The target was the AMP-binding enzyme C-terminal domain-containing protein from Mycolicibacterium hodleri.

Target sequence: MSPAEVENALLTCDGVAEVAVVGVPDPKTGERSIAFVTASGPTAPTLADITSHLAGIGMAKPKWPEELRVVDAFPRTASGKVQKYQLRDTLQSRD

Starting nanobody, numbered sequentially along the chain: QVQLVESGGGSVQPGESLRLSCQASGRISSILVMAWYRQAPGKQRELVARITIYGTTRYGDSAWGRFTISRDNTRNTVYLQMTSLNVEDTAVYYCNGIIRGDDDGYYGQNYWGRGTQVTVSS

All structures and binding outcomes described here were computed, and none was measured.

The first candidate carried L32F in CDR1 and G108D in CDR3 of the nanobody. The starting design could not be placed reliably on the target, so neither original residue had assignable contacts. Predicted binding was reduced. The candidate's placement was also uncertain, leaving no structural explanation, and both edits were dropped.

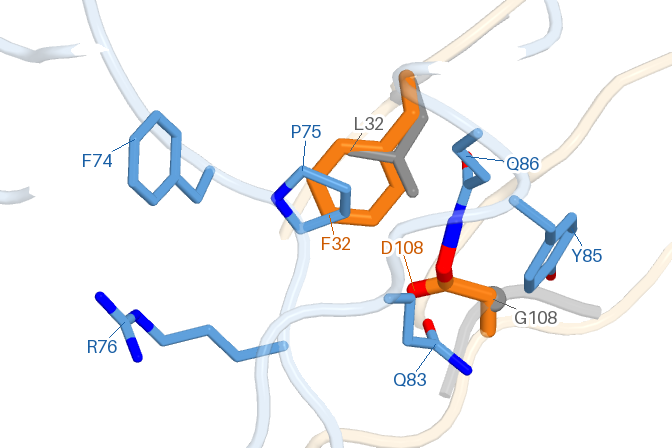
G108D and L32F in a superposition near target F74, R76 and Y85, with old side chains gray, new ones orange and target residues blue. Dashes in these pictures mark polar contacts in a single prediction; a bond that most other predictions lack is treated as absent in the text.

S30N changed a CDR1 serine of the starting design, again with no assignable contacts. The candidate ranked higher and became the best design so far. N30 made no consistent contact with the target, so the contacts did not explain the gain.

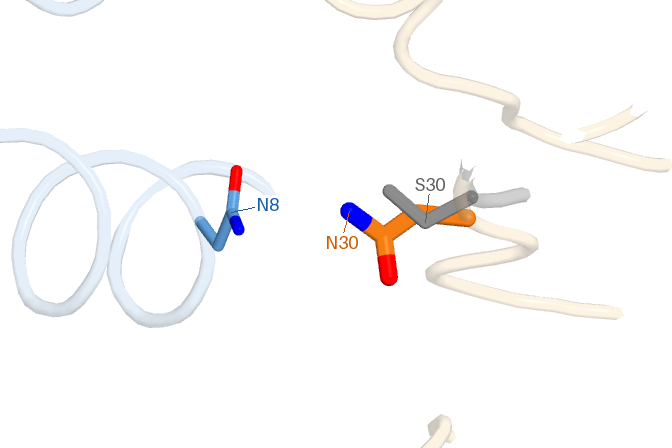
S30N near target N8.

I98K/Y107Q altered CDR3, where I98 had no persistent contact and Y107 only grazed target L11, A17 and E18. Predicted binding was improved, and both edits were kept. K98 hydrogen-bonded to the backbone of target L11 and V16, Q107 packed against target E18, and binder D104 gained a salt bridge to target R76. Lysine can donate hydrogen bonds to exposed carbonyls, which isoleucine's side chain cannot, although its contribution was not isolated.

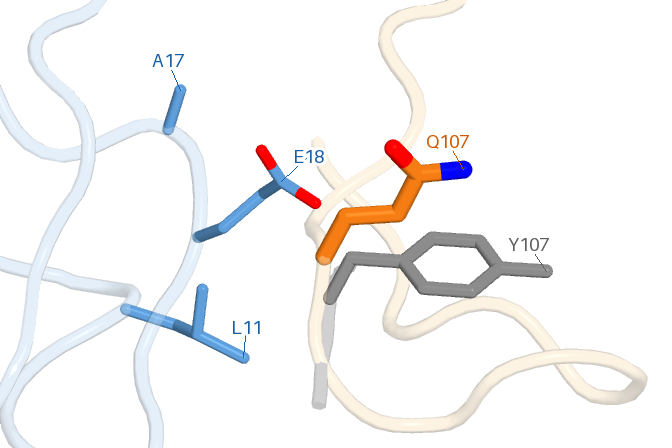
Y107Q with target L11, A17 and E18.

N30S/D102S/Q107Y restored two starting residues and removed a CDR3 charge. Of the residues replaced, only Q107 had a steady contact, with target E18. The candidate was predicted to bind more weakly than the best design so far and was set aside. Y107 lay against target V82, while binder R58 lost its packing on target D14 and binder D104 its salt bridge to target R76. The larger ring may have shifted CDR3, but the other edits could also have contributed.

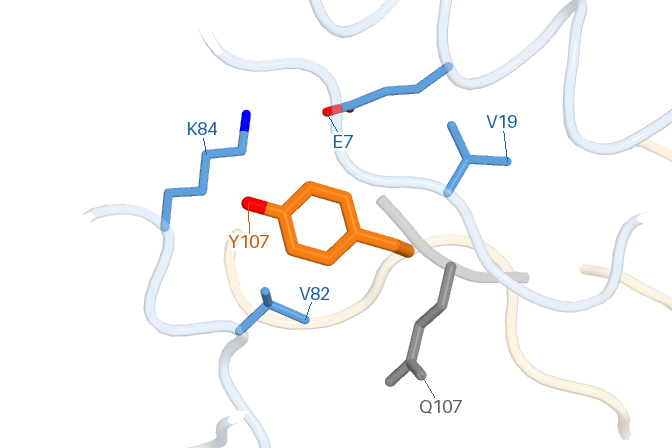
Q107Y in a superposition with target E7, V19, V82 and K84.

T52S removed a methyl group from a CDR2 threonine that packed against target T12. This edit was predicted to diminish binding and was not kept. S52 had no lasting contact with the target, suggesting that the position needed enough nonpolar bulk to reach target T12.

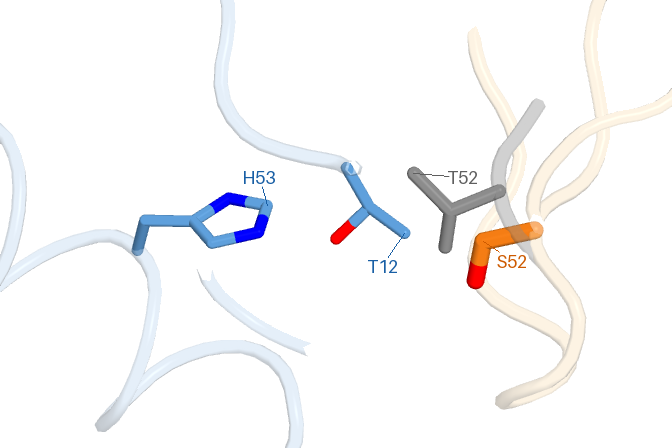
T52S with target T12 and H53.

D102S/Y106P changed two CDR3 residues. D102 had no regular partner, whereas Y106 packed against target E7, V19, A20, F74, V82 and K84 and formed a backbone-to-backbone hydrogen bond with target V19. The candidate ranked lower and was discarded. P106 only brushed target R76 and G80. Binder R58, R100 and D104 also lost contacts with target D14, L11 and R76, respectively. Removing a large ring from a mostly hydrophobic patch was the likeliest cause.

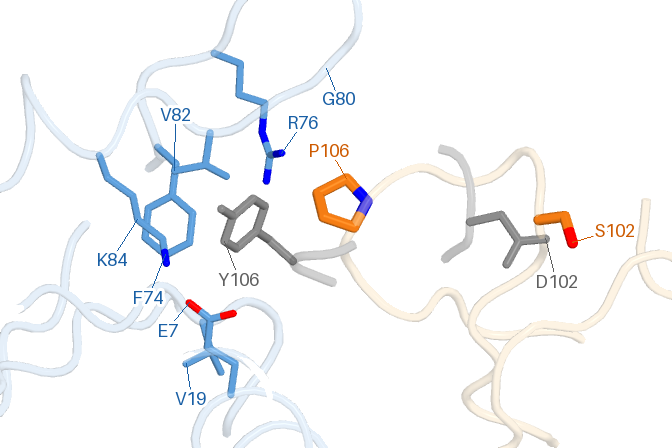
Y106P and D102S with target residues including V19, F74, V82 and K84.

L32E/Y54F/R100K edited all three CDRs. L32 had packed against target L11, and Y54 against target A9, T12 and I57. R100 had formed a salt bridge with target E7, hydrogen-bonded to target N8 and the A4 backbone, and packed on target N8 and L11. Predicted binding was sharply reduced, and the edits were rejected. No dependable binding mode remained. A charge beside a target leucine, the loss of the tyrosine hydroxyl and lysine's more limited hydrogen bonding were all plausible causes.

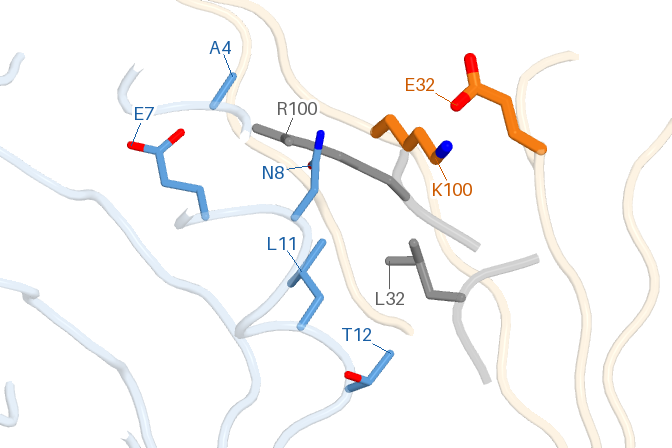
R100K and L32E with target A4, E7, N8, L11 and T12.

Y54N/R58K/Q107Y replaced the CDR2 tyrosine lying on target A9, T12 and I57, the CDR2 arginine salt-bridged to target D14, and the CDR3 glutamine resting on target E18. The candidate ranked far lower and was not carried forward. Its position on the target was uncertain. Asparagine probably could not cover the helical surface under the tyrosine ring, though the three edits could not be separated.

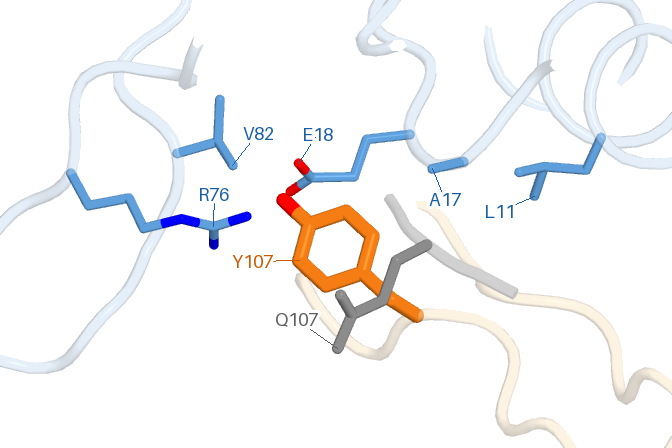
Q107Y in a superposition with target L11, A17, E18, R76 and V82.

R58Y changed only the CDR2 arginine that packed against target D14 and paired with its charge. Predicted binding was reduced, so the arginine stayed. Y58 found no stable partner. In the design as it then stood, the salt bridge probably contributed something that a neutral ring did not replace.

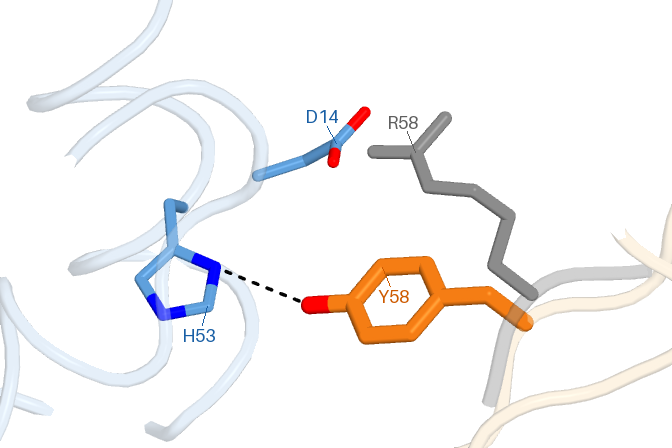
R58Y with target D14 and H53.

D104E/Y106P lengthened the CDR3 acid paired with target R76 and replaced the tyrosine on the patch around target V19, F74 and V82. The candidate was predicted to bind more weakly and was dropped. E104 made no steady contact. P106 kept a backbone hydrogen bond with target V19 but packed only against target F74 and V82. Binder R58 lost its packing on target D14, and binder R100 its bond to the target A4 backbone. Both proline candidates thus pointed to a need for broad packing at position 106, although neither tested it alone.

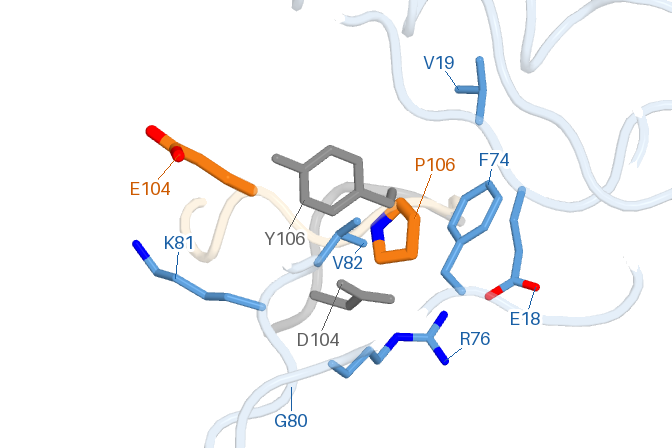
Y106P and D104E with target residues including V19, F74, R76 and V82.

V33I/T52L/I99F enlarged one side chain in each CDR. V33 and T52 had both packed against target T12, while I99 had no consistent contact. The combination was predicted to boost binding and became the best design so far. I33 and L52 still met target T12, and F99 had no steady partner. Binder Y54 traded its packing on target T12 for a hydrogen bond to the target A9 backbone. Binder R50 lost a bond to the target T12 backbone, and binder R58 its packing on target D14. Fuller nonpolar coverage of target T12 may have outweighed these losses, consistent with the T52S result.

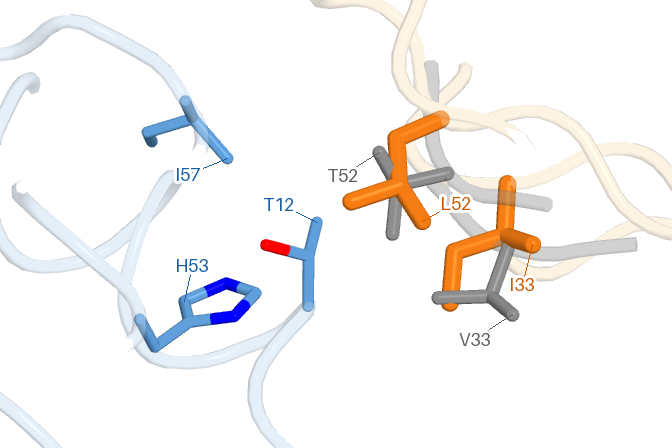
T52L and V33I with target T12, H53 and I57.

L52N/Y54N placed two small amides in CDR2. L52 had packed against target T12, and Y54 had lain on target A9 and I57 while bonding to the A9 backbone. Predicted binding was greatly reduced, and neither edit was kept. N52 barely reached target I57, and N54 packed against that residue and bonded to its backbone. Binder Y106 gained packing on target V19, but binder R50 lost a salt bridge to target D14 and binder R100 a bond to the target A4 backbone. The amides apparently could not replace the larger side chains over target A9 and T12.

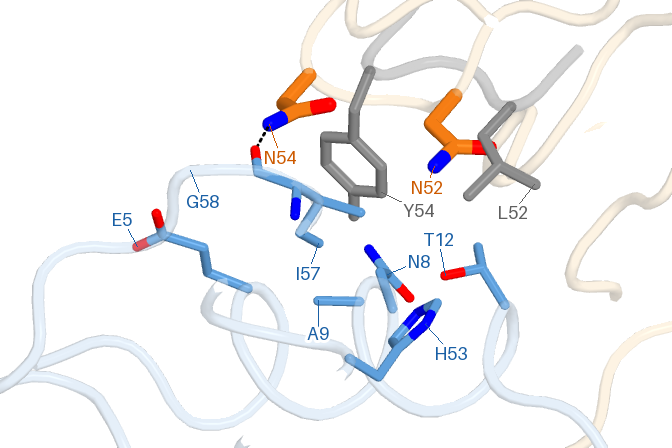
Y54N and L52N with target residues including A9, T12 and I57.

L32V/D104Y/G108S edited CDR1 and CDR3. L32 had packed against target N8 and L11, D104 had a salt bridge to target R76 and a hydrogen bond to the target V82 backbone, and G108 lightly touched target L11 and A17. The candidate ranked far lower and was discarded. It could not be placed with confidence. Shortening the leucine, removing the acid or restricting the flexible glycine could each have been responsible.

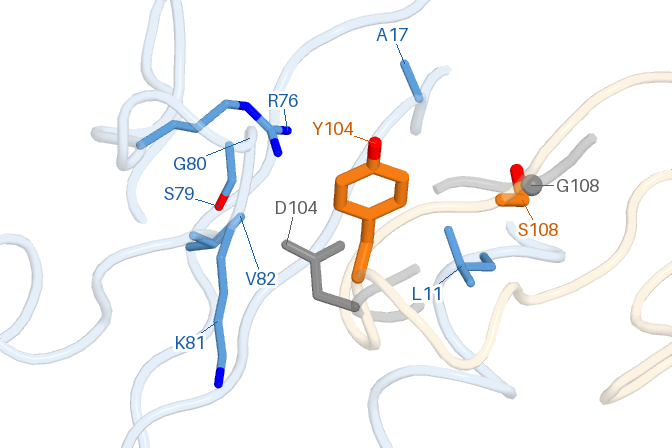
D104Y and G108S with target residues including L11, A17, R76 and V82.

L32G/D104G removed the leucine side chain lying on target N8 and L11, along with the aspartate that engaged target R76 and V82. The candidate was predicted to bind much more weakly and was rejected. Again no reliable complex emerged. Since G108 was unchanged, this result suggested that at least one of L32 and D104 mattered, through its contacts or by holding its loop in shape.

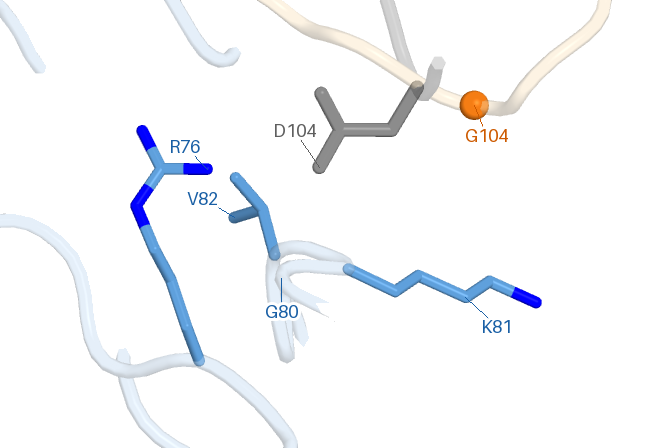
D104G with target R76, G80, K81 and V82.

R58E/Q107N reversed a CDR2 charge and shortened a CDR3 amide. By this stage R58 only grazed target D14, and Q107 made slight contact with target L11, A17 and E18. Predicted binding was improved, and both edits were retained. E58 had no steady partner, and N107 kept the same light contacts. Binder I53 now packed against target N8, while binder Y54 gave up its target A9 hydrogen bond and I57 packing to lie on target E5 and bond to its backbone. The gain may have come from this resettling of CDR2, with the weakened arginine contact costing little to lose.

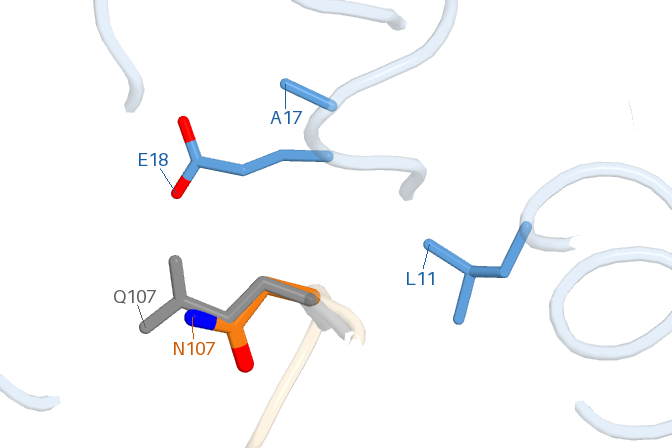
Q107N with target L11, A17 and E18.

R100Y replaced the CDR3 arginine that packed against target E7 and L11, formed a salt bridge with E7 and hydrogen-bonded to target N8. This edit alone was predicted to diminish binding severely and was dropped. The model no longer gave a trustworthy placement. Tyrosine could not pair with the glutamate's charge, and its rigid ring probably fitted poorly against the helix.

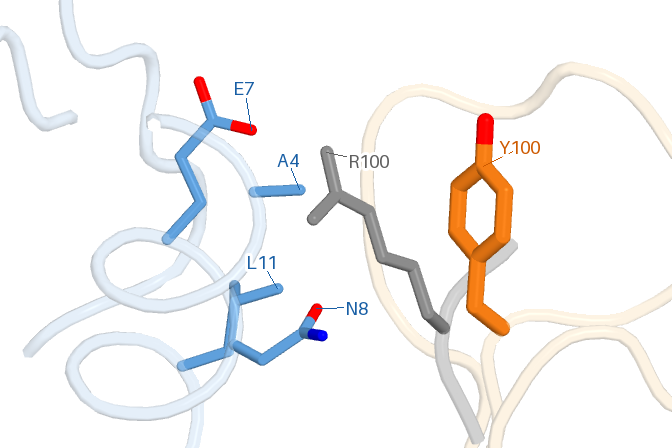
R100Y in a superposition with target A4, E7, N8 and L11.

I33L/R100L changed the CDR1 isoleucine on target T12 and the same arginine that engaged target E7, N8 and L11. The candidate ranked lower and was not kept. L33 still packed against target T12, whereas L100 only skimmed target N8 and L11. Loss of the arginine's salt bridge and hydrogen bond was the likelier cause.

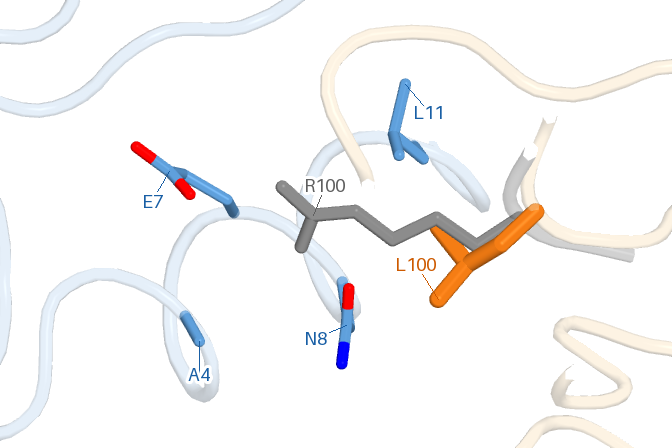
R100L with target A4, E7, N8 and L11.

The best design overall was the R58E/Q107N candidate, which differed from the start by S30N/V33I/T52L/R58E/I98K/I99F/Y107N. It ranked far higher than the starting design, and its predicted interface was moderately confident.

Final sequence: QVQLVESGGGSVQPGESLRLSCQASGRISNILIMAWYRQAPGKQRELVARILIYGTTEYGDSAWGRFTISRDNTRNTVYLQMTSLNVEDTAVYYCNGKFRGDDDGYNGQNYWGRGTQVTVSS

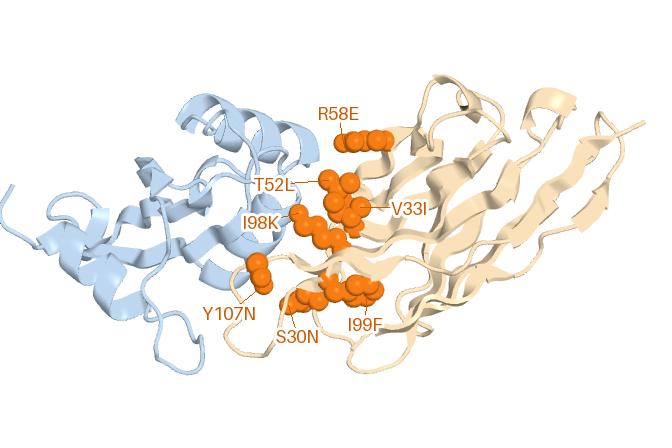
The final complex, with the target pale blue, the binder pale orange and side chains that differ from the start as orange spheres.

The predictions favored a binder that covered the target helix from E5 to T12 with largely nonpolar side chains. Binder L32 lay on target N8 and L11, binder I33 and L52 on target T12, and binder Y54 on target E5 and A9. Binder N30 and I53 added packing on target N8, and binder T56 on target I57. Arginine was favored at binder position 100, where it paired with target E7 and bonded to target N8, and lysine at 98 reached the target L11 backbone. Further along CDR3, the models favored tyrosine at 106 on the patch around target V19, F74 and V82, and aspartate at 104 near a basic target residue, R76 earlier and K81 in the final model. A small amide suited binder position 107, and position 58 ultimately needed no direct contact.

The clearest edits to avoid, each tested alone, were tyrosine at binder position 100, serine at 52 and, while its salt bridge was intact, tyrosine at 58. On evidence from combined edits only, the predictions also disfavored replacing binder L32, Y54 or D104, putting proline at 106 and restoring tyrosine at 107.